The target is a bacterial PTS EIIA type-2 domain-containing protein.

Target sequence: MERSGGGGAMKLSELLQPGHILLDLAETRRTGAIHRVAALLEKDEGVIQFRGFYDELLARERLEATSLGNGVAFPHARTDHVKRLVLAVGRSVEGVQFENAGEKIHFIFVIGTPRRMVTEYLALVGVMARLLRQDDVRAKLLAAKTAEEFMATLAEDPEAV

Starting binder sequence: MSEEEREEARREFIELVEGIANALETFGRDDPPSREEMRKFFRFLLGDYPDEIIELAIEIILNL

Structure prediction before any mutation:
Amino acid sequence: MERSGGGGAMKLSELLQPGHILLDLAETRRTGAIHRVAALLEKDEGVIQFRGFYDELLARERLEATSLGNGVAFPHARTDHVKRLVLAVGRSVEGVQFENAGEKIHFIFVIGTPRRMVTEYLALVGVMARLLRQDDVRAKLLAAKTAEEFMATLAEDPEAV
Amino acid sequence: MSEEEREEARREFIELVEGIANALETFGRDDPPSREEMRKFFRFLLGDYPDEIIELAIEIILNL
């Protein structure tokens, strides 16, 4: 019997558009940085009500850091202010100070998901966690010169195919 | 709670267990997370679920 779900991972490249990627995040503080990255989604058709989504995103982040301990943060909200999974990313070569994480964050992945899409949401986060724990993946993402190159690096994971 | 509501809750819990299992399989393929890392990871991602439900789902998966 086939395993449920086929073990397939959600492709990060299916959720990202070049306009959802900011390679030169200038903000050095957590709240401003999260706002800047989330704003990339403001006009995305999947975002029904940006203000509500953003407020929930910040409320969630204030509870505890969503860092993997490797310079990556996942500010997120499960909310019906979005109608499908939405994803945006900001890169800061110099790093953003996240006081609750005790480290500088070089990649901020903002995630929004409708409450009903729990399996799809968890599949996405599983792929991101696996990819971003790899030193060579992070090094390639730091070196990427265009949004397309950044996206291509995320699509290279065989498990994300 | 109606029978329809109970069935929906059961279906939701099964989906939660399956989602966590799939995420753990992917997340830990090369470098398995500790139990504490798993707890923190899923409780923050699923903070609108009762903590007891997240813990139960994780324990079911770890005992398979």
């Amino acid at each position: 019997m086939e395993r449920s779900g086929g073990g397939g991972a959600m492709k990060l490249s299916e959720l990202l558009q070049p306009g959802h990627i900011l390679l030169d995040l200038a903000e050095t503080r957590r709240t401003g940085a999260i706002h800047r990255v989330a704003a990339l989604l403001e006009k995305d058709e999947g975002v029904i009500q940006f203000r509500g989504f953003y407020d929930e995103l910040l409320a969630r982040e204030r509870l505890e850091a969503t860092s993997l301990g490797n310079g990556v943060a996942f500010p997120h909200a499960r909310t019906d202010h979005v109608k499908r999974l939405v994803l945006a990313v900001g890169r800061s070569v110099e790093g953003v100070q996240f006081e609750n994480a005790g480290e500088k964050i070089h990649f901020i992945f903002v995630i929004g998901t409708p409450r009903r899409m729990v399996t799809e949401y968890l599949a996405l986060v599983g792929v991101m966690a696996r990819l971003l724990r790899q030193d060579d993946v992070r090094a390639k993402l730091l070196a990427a010169k265009t949004a397309e190159e950044f996206m291509a690096t995320l699509a290279e994971d065989p498990e994300a195919v | 709670m109606s029978e329809e509501e109970r069935e929906e809750a059961r279906r939701e819990f099964i989906e939660l267990v399956e989602g966590i299992a799939n995420a753990l399989e992917t997340f830990g393929r090369d470098d398995p997370p500790s139990r504490e890392e798993m707890r923190k990871f899923f409780r923050f991602l699923l903070g609108d679920y009762p903590d007891e439900i997240i813990e139960l789902a994780i324990e079911i998966i770890l005992n398979l």

Every structure and binding outcome described here is computed, not measured.

The first candidate places Asn22→Tyr/Phe44→Leu/Leu46→Phe in the starting binder, the initial template. Asn22 has no steady contact, Phe44 forms backbone hydrogen bonds with target Arg60 and His76, and Leu46 lies against target Arg78, Tyr121 and Leu122. Relative to the template, the edits make a much poorer predicted binder. No reliable pose emerges, so the cause is unresolved.

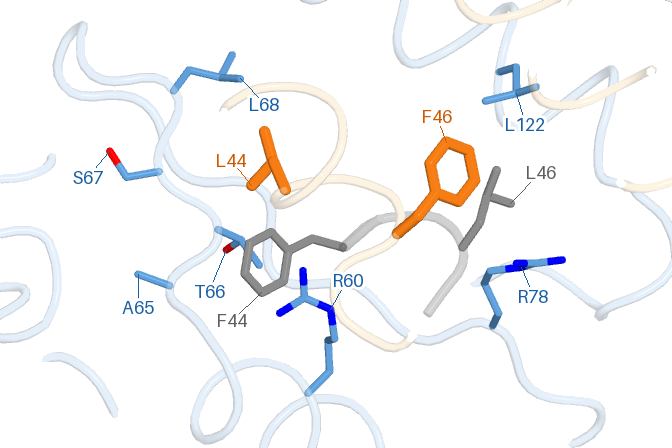
Phe44→Leu/Leu46→Phe, with old side chains gray, new ones orange, and target residues including Arg60, Leu68 and Arg78 blue. Dashes in these pictures mark polar contacts in a single prediction; the text goes by what most predictions agree on, which may be fewer bonds.

Arg29→Ala/Asp31→Asn/Lys40→Glu alters two loop residues that pair with target Glu159 and Arg133, respectively, and a helix 2 lysine without steady contact. The variant is predicted to bind far less favorably than the template. Its placement is uncertain, possibly because both salt bridges are removed.

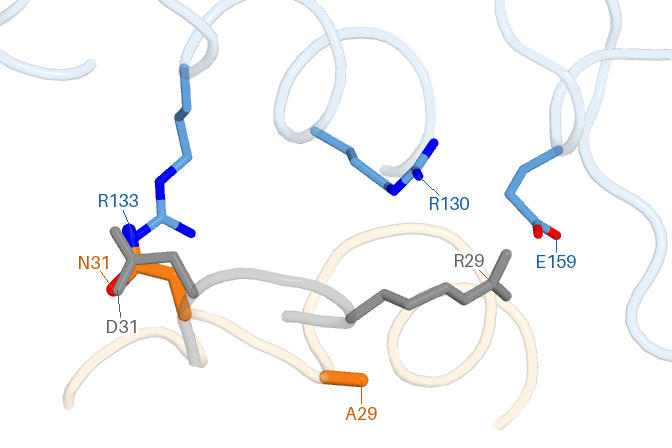
Arg29→Ala/Asp31→Asn, overlaid on the template's pose beside target Arg130, Arg133 and Glu159.

Glu25→Trp/Leu45→Tyr changes a noncontacting helix 1 residue and a helix 2 leucine seated against target Tyr121, Leu122 and Val125. The pair seems strongly unfavorable to predicted binding. The complex is poorly defined, and tyrosine may be too large for this hydrophobic site.

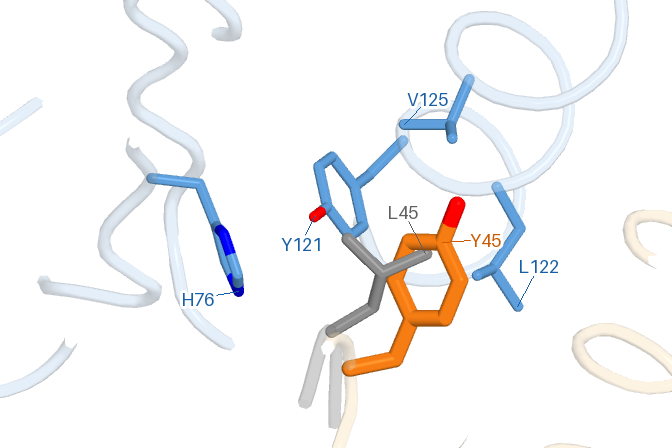
Leu45→Tyr with target His76, Tyr121, Leu122 and Val125.

Glu18→Asp/Leu46→His shortens a noncontacting helix 1 residue and replaces the loop leucine touching target Arg78, Tyr121 and Leu122. Modelling suggests much poorer binding. No dependable pose results, perhaps because polar histidine substitutes poorly for leucine's nonpolar surface.

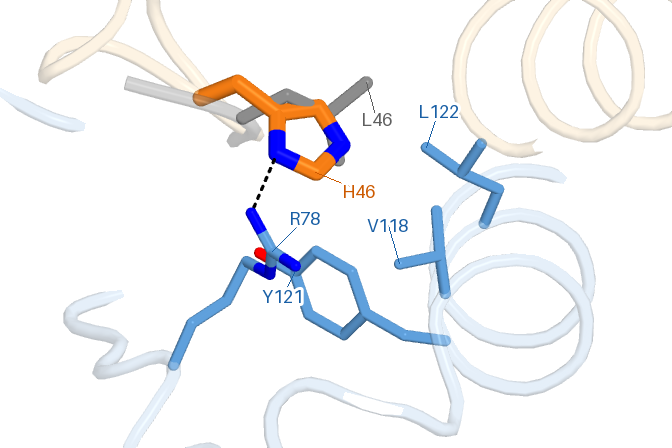
Leu46→His with target Arg78, Val118, Tyr121 and Leu122.

Gly47→His adds a side chain where the loop after helix 2 only grazes target Arg60. The edit makes a much better predicted binder, which becomes the template. His47 rests against target Arg60 and Leu63. Covering this helical surface apparently outweighs losses elsewhere, including binder Asp30's salt bridge to target Arg130.

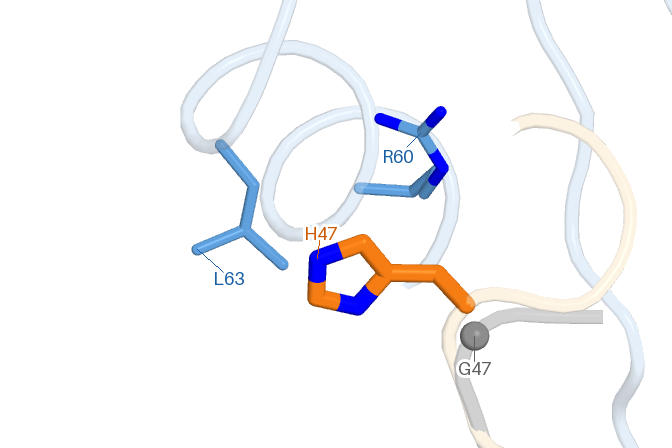
Gly47→His with target Arg60 and Leu63.

Leu45→Val/Asp48→Met changes the leucine on target Tyr121, Leu122 and Val125 and the loop aspartate paired with target Arg78 and Arg115. From simulations of the complex, the variant is expected to bind far less favorably than the template. Its contacts cannot be assigned, but valine's shorter reach and methionine's lack of charge are both plausible causes.

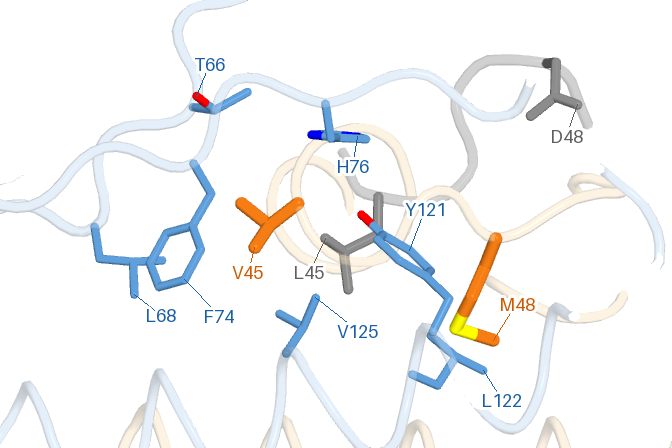
Leu45→Val/Asp48→Met with target residues including His76, Tyr121, Leu122 and Val125.

In Gly19→Ala/Phe27→Tyr/Phe44→Leu, the helix 1 glycine skims target Thr119 and Leu122, Phe27 meets target Ala129 and Arg133, and Phe44 lies on target Thr66 and Phe74. The combination appears favorable to predicted binding and is carried forward. Ala19 reaches target Val118 and Thr119, Tyr27 adds target Gly126, and Leu44 sits on target Thr66 and Leu68. Binder Asp30 also regains its salt bridge. Closer fit along both helices may explain the gain, though no edit is isolated. Leu44 is tolerated here, which shifts suspicion toward its partners in the first candidate.

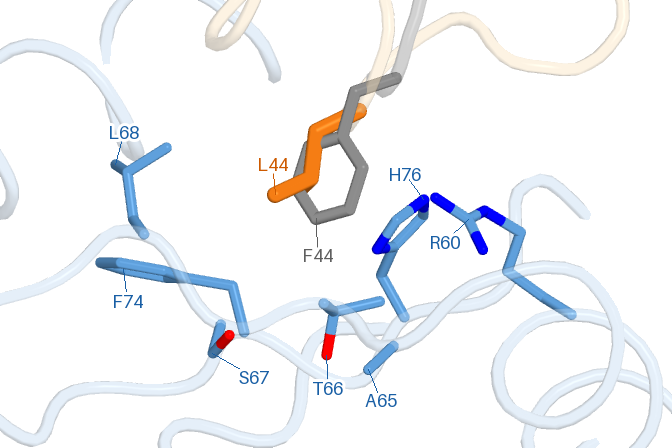
Phe44→Leu with target residues including Arg60, Thr66, Leu68 and Phe74.

Asp30→Glu/Glu37→Asp/Arg43→Leu lengthens the loop acid paired with target Arg130 and changes helix 2 residues that lightly touch target Arg133 and Glu64. Computation suggests essentially unchanged binding, and the template stays. Glu30 keeps the salt bridge, while Asp37 and Leu43 make no steady contact. Either acid seems to serve at position 30.

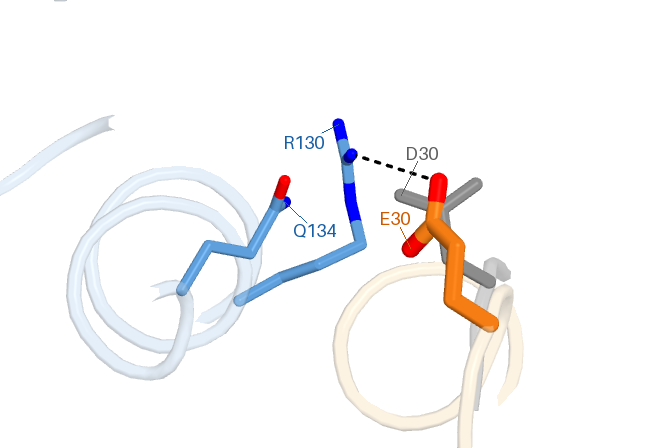
Asp30→Glu with target Arg130 and Gln134.

Leu45→Lys alone replaces the leucine against target Tyr121, Leu122 and Val125. Relative to the template, it makes a far poorer predicted binder. No convincing complex forms, probably because burying a charge in this hydrophobic patch is costly. Together with the tyrosine and valine candidates, this suggests a need for both leucine's shape and its nonpolar character.

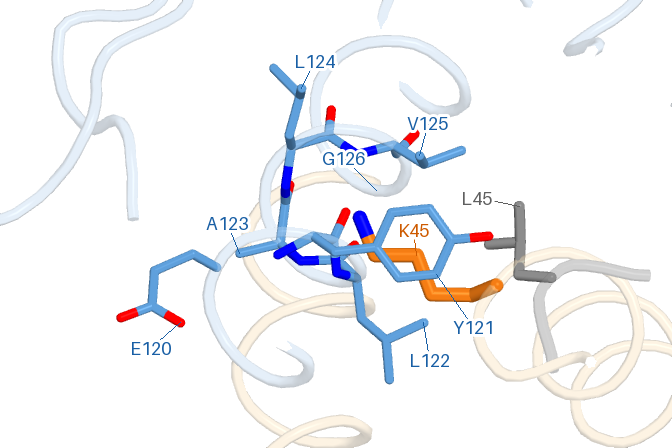
Leu45→Lys, overlaid on the template's pose near target Tyr121, Leu122 and Val125.

In Thr26→Gln/Leu46→Gln/Asp48→Tyr, the helix 1 threonine touches target Val127 and Val161, Leu46 touches target Arg78 and Leu122, and Asp48 pairs with that arginine. The variant is predicted to bind less favorably than the template. Gln26 meets target Gly126 and Val127, and Tyr48 hydrogen-bonds to the target backbone at His76 and Arg78, but Gln46 disengages. Binder Phe41 and Phe42 also lose target Leu68 and Leu122, respectively. The new contacts apparently cannot repay the lost hydrophobic packing and salt bridge.

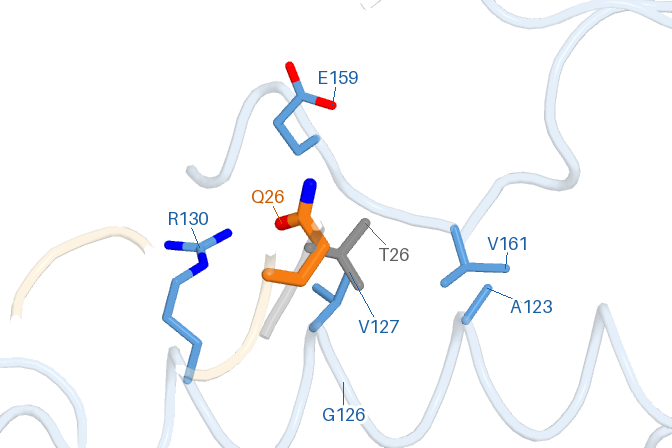
Thr26→Gln with target residues including Gly126, Val127, Arg130 and Val161.

Phe42→Ala/Asp48→Gly trims a helix 2 ring resting on target Leu122 and the acid paired with target Arg78. These edits seem highly unfavorable to predicted binding. Neither new residue holds a contact, and binder Leu44 loses its backbone hydrogen bonds to target Arg60 and His76. Removing both side chains may loosen this whole segment.

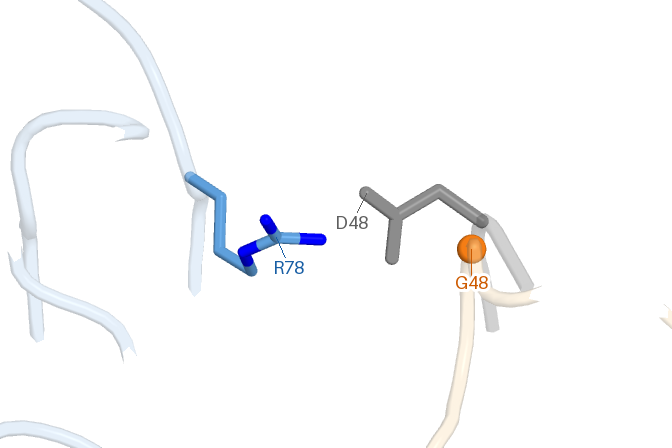
Asp48→Gly with target Arg78.

Asp31→Lys/Pro33→Leu alters the loop between helices 1 and 2, where Asp31 forms a salt bridge and a backbone hydrogen bond with target Arg133, and Pro33 brushes it. Modelling suggests better binding, and this candidate becomes the template. Lys31 keeps the backbone bond and lies along the arginine despite their like charges, while Leu33 remains peripheral. The contacts do not readily explain the gain, although replacing proline may relax the loop.

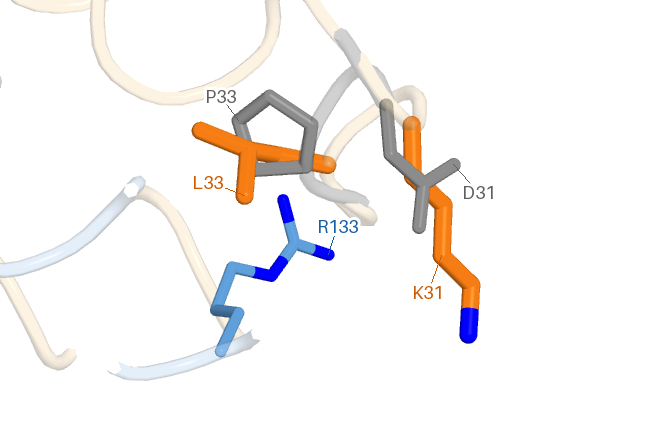
Asp31→Lys/Pro33→Leu with target Arg133.

Tyr27→Leu/Lys31→Arg replaces the ring on target Ala129 and Arg133 and the lysine beside that arginine. The edits give a roughly equivalent predicted binder and are not retained. Leu27 still touches target Ala129, and Arg31 contacts target Arg133 without the backbone bond. Gains elsewhere, such as binder Phe41 reaching target Ala129, may offset the losses.

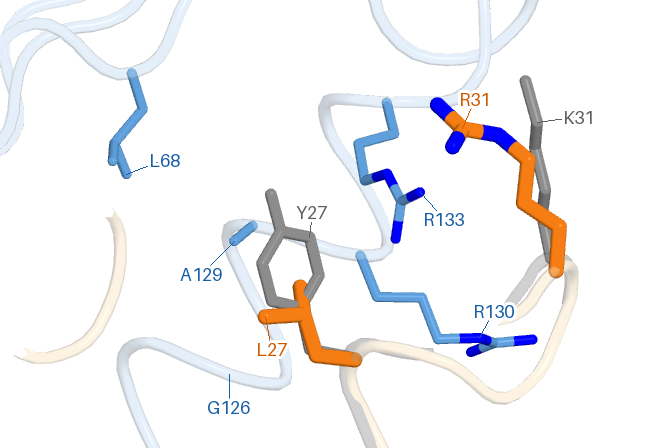
Tyr27→Leu/Lys31→Arg with target residues including Ala129, Arg130 and Arg133.

Leu46→Trp enlarges the loop residue touching target Arg78 and Leu122. In simulations, the variant's predicted binding is less favorable than the template's. Trp46 keeps both partners and adds target Val118, but binder Ala19 loses that valine, and binder Tyr27 loses its backbone bond to target Arg133. The bulky ring may nudge helix 1 out of place.

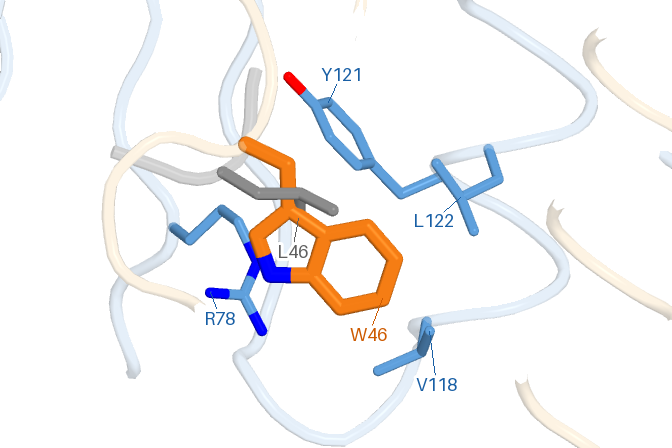
Leu46→Trp with target Arg78, Val118, Tyr121 and Leu122.

Asp30→His/Tyr49→Phe changes the acid paired with target Arg130 and a loop tyrosine in marginal contact with target Arg78 and Val118. The pair appears unfavorable to predicted binding. His30 touches target Gln134 instead, while Phe49 stays marginal, making the lost salt bridge the likelier cause.

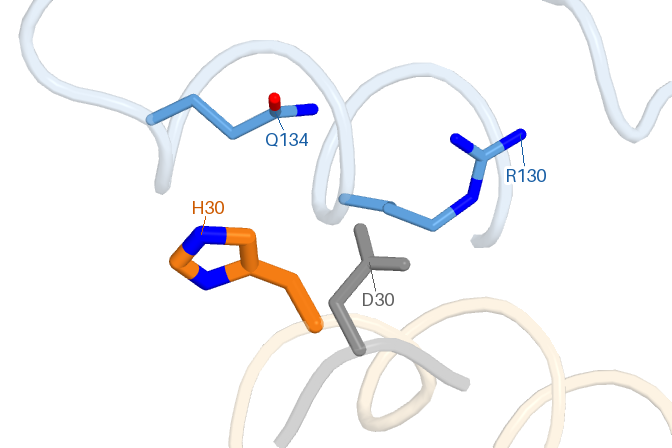
Asp30→His with target Arg130 and Gln134.

Phe41→Ile/Tyr49→Val replaces the helix 2 ring spanning target Leu68 and Val125, along with the same peripheral tyrosine. Computation suggests much poorer binding. Ile41 has no steady contact, Val49 only grazes target Arg78, and binder Thr26 leaves target Val127. Isoleucine probably cannot fill the space that the ring occupies.

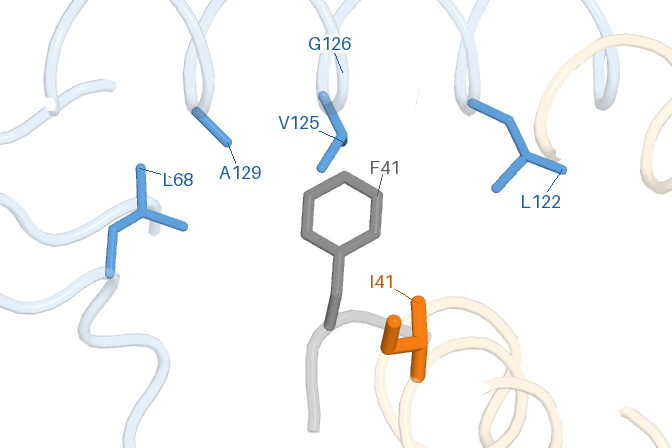
Phe41→Ile with target residues including Leu68, Val125 and Ala129.

The best design carries Gly19→Ala/Phe27→Tyr/Asp31→Lys/Pro33→Leu/Phe44→Leu/Gly47→His. It has a confidently modelled interface and is predicted to bind far better than the starting binder.

Final sequence: MSEEEREEARREFIELVEAIANALETYGRDKPLSREEMRKFFRLLLHDYPDEIIELAIEIILNL

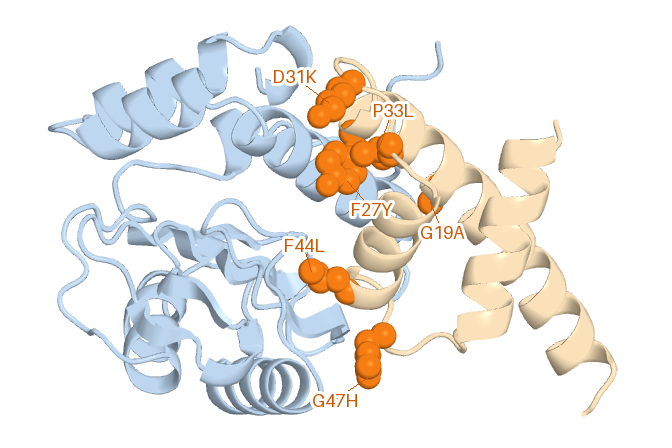
The final complex, with the target pale blue, the binder pale orange, and side chains that differ from the start as orange spheres.

The predictions favor a closely fitted hydrophobic center, with binder Phe41, Phe42, Leu45 and Leu46 covering target Leu68, Tyr121, Leu122 and Val125. Leucine fares best among the residues tried at binder positions 45 and 46. Beside this center, binder His47 against target Arg60 and Leu63 provides the only gain traceable to a single edit. Binder Ala19, Tyr27 and Leu44 are favored as a group, as are Lys31 and Leu33.

At the rim, the models favor acids at binder positions 30 and 48, facing target Arg130 and Arg78, though this evidence comes from combined edits. Position 31 needs no acid opposite target Arg133. The predictions argue against lysine at binder position 45 and tryptophan at 46 and, less directly, against polar residues at 46 or smaller side chains at 41 and 42.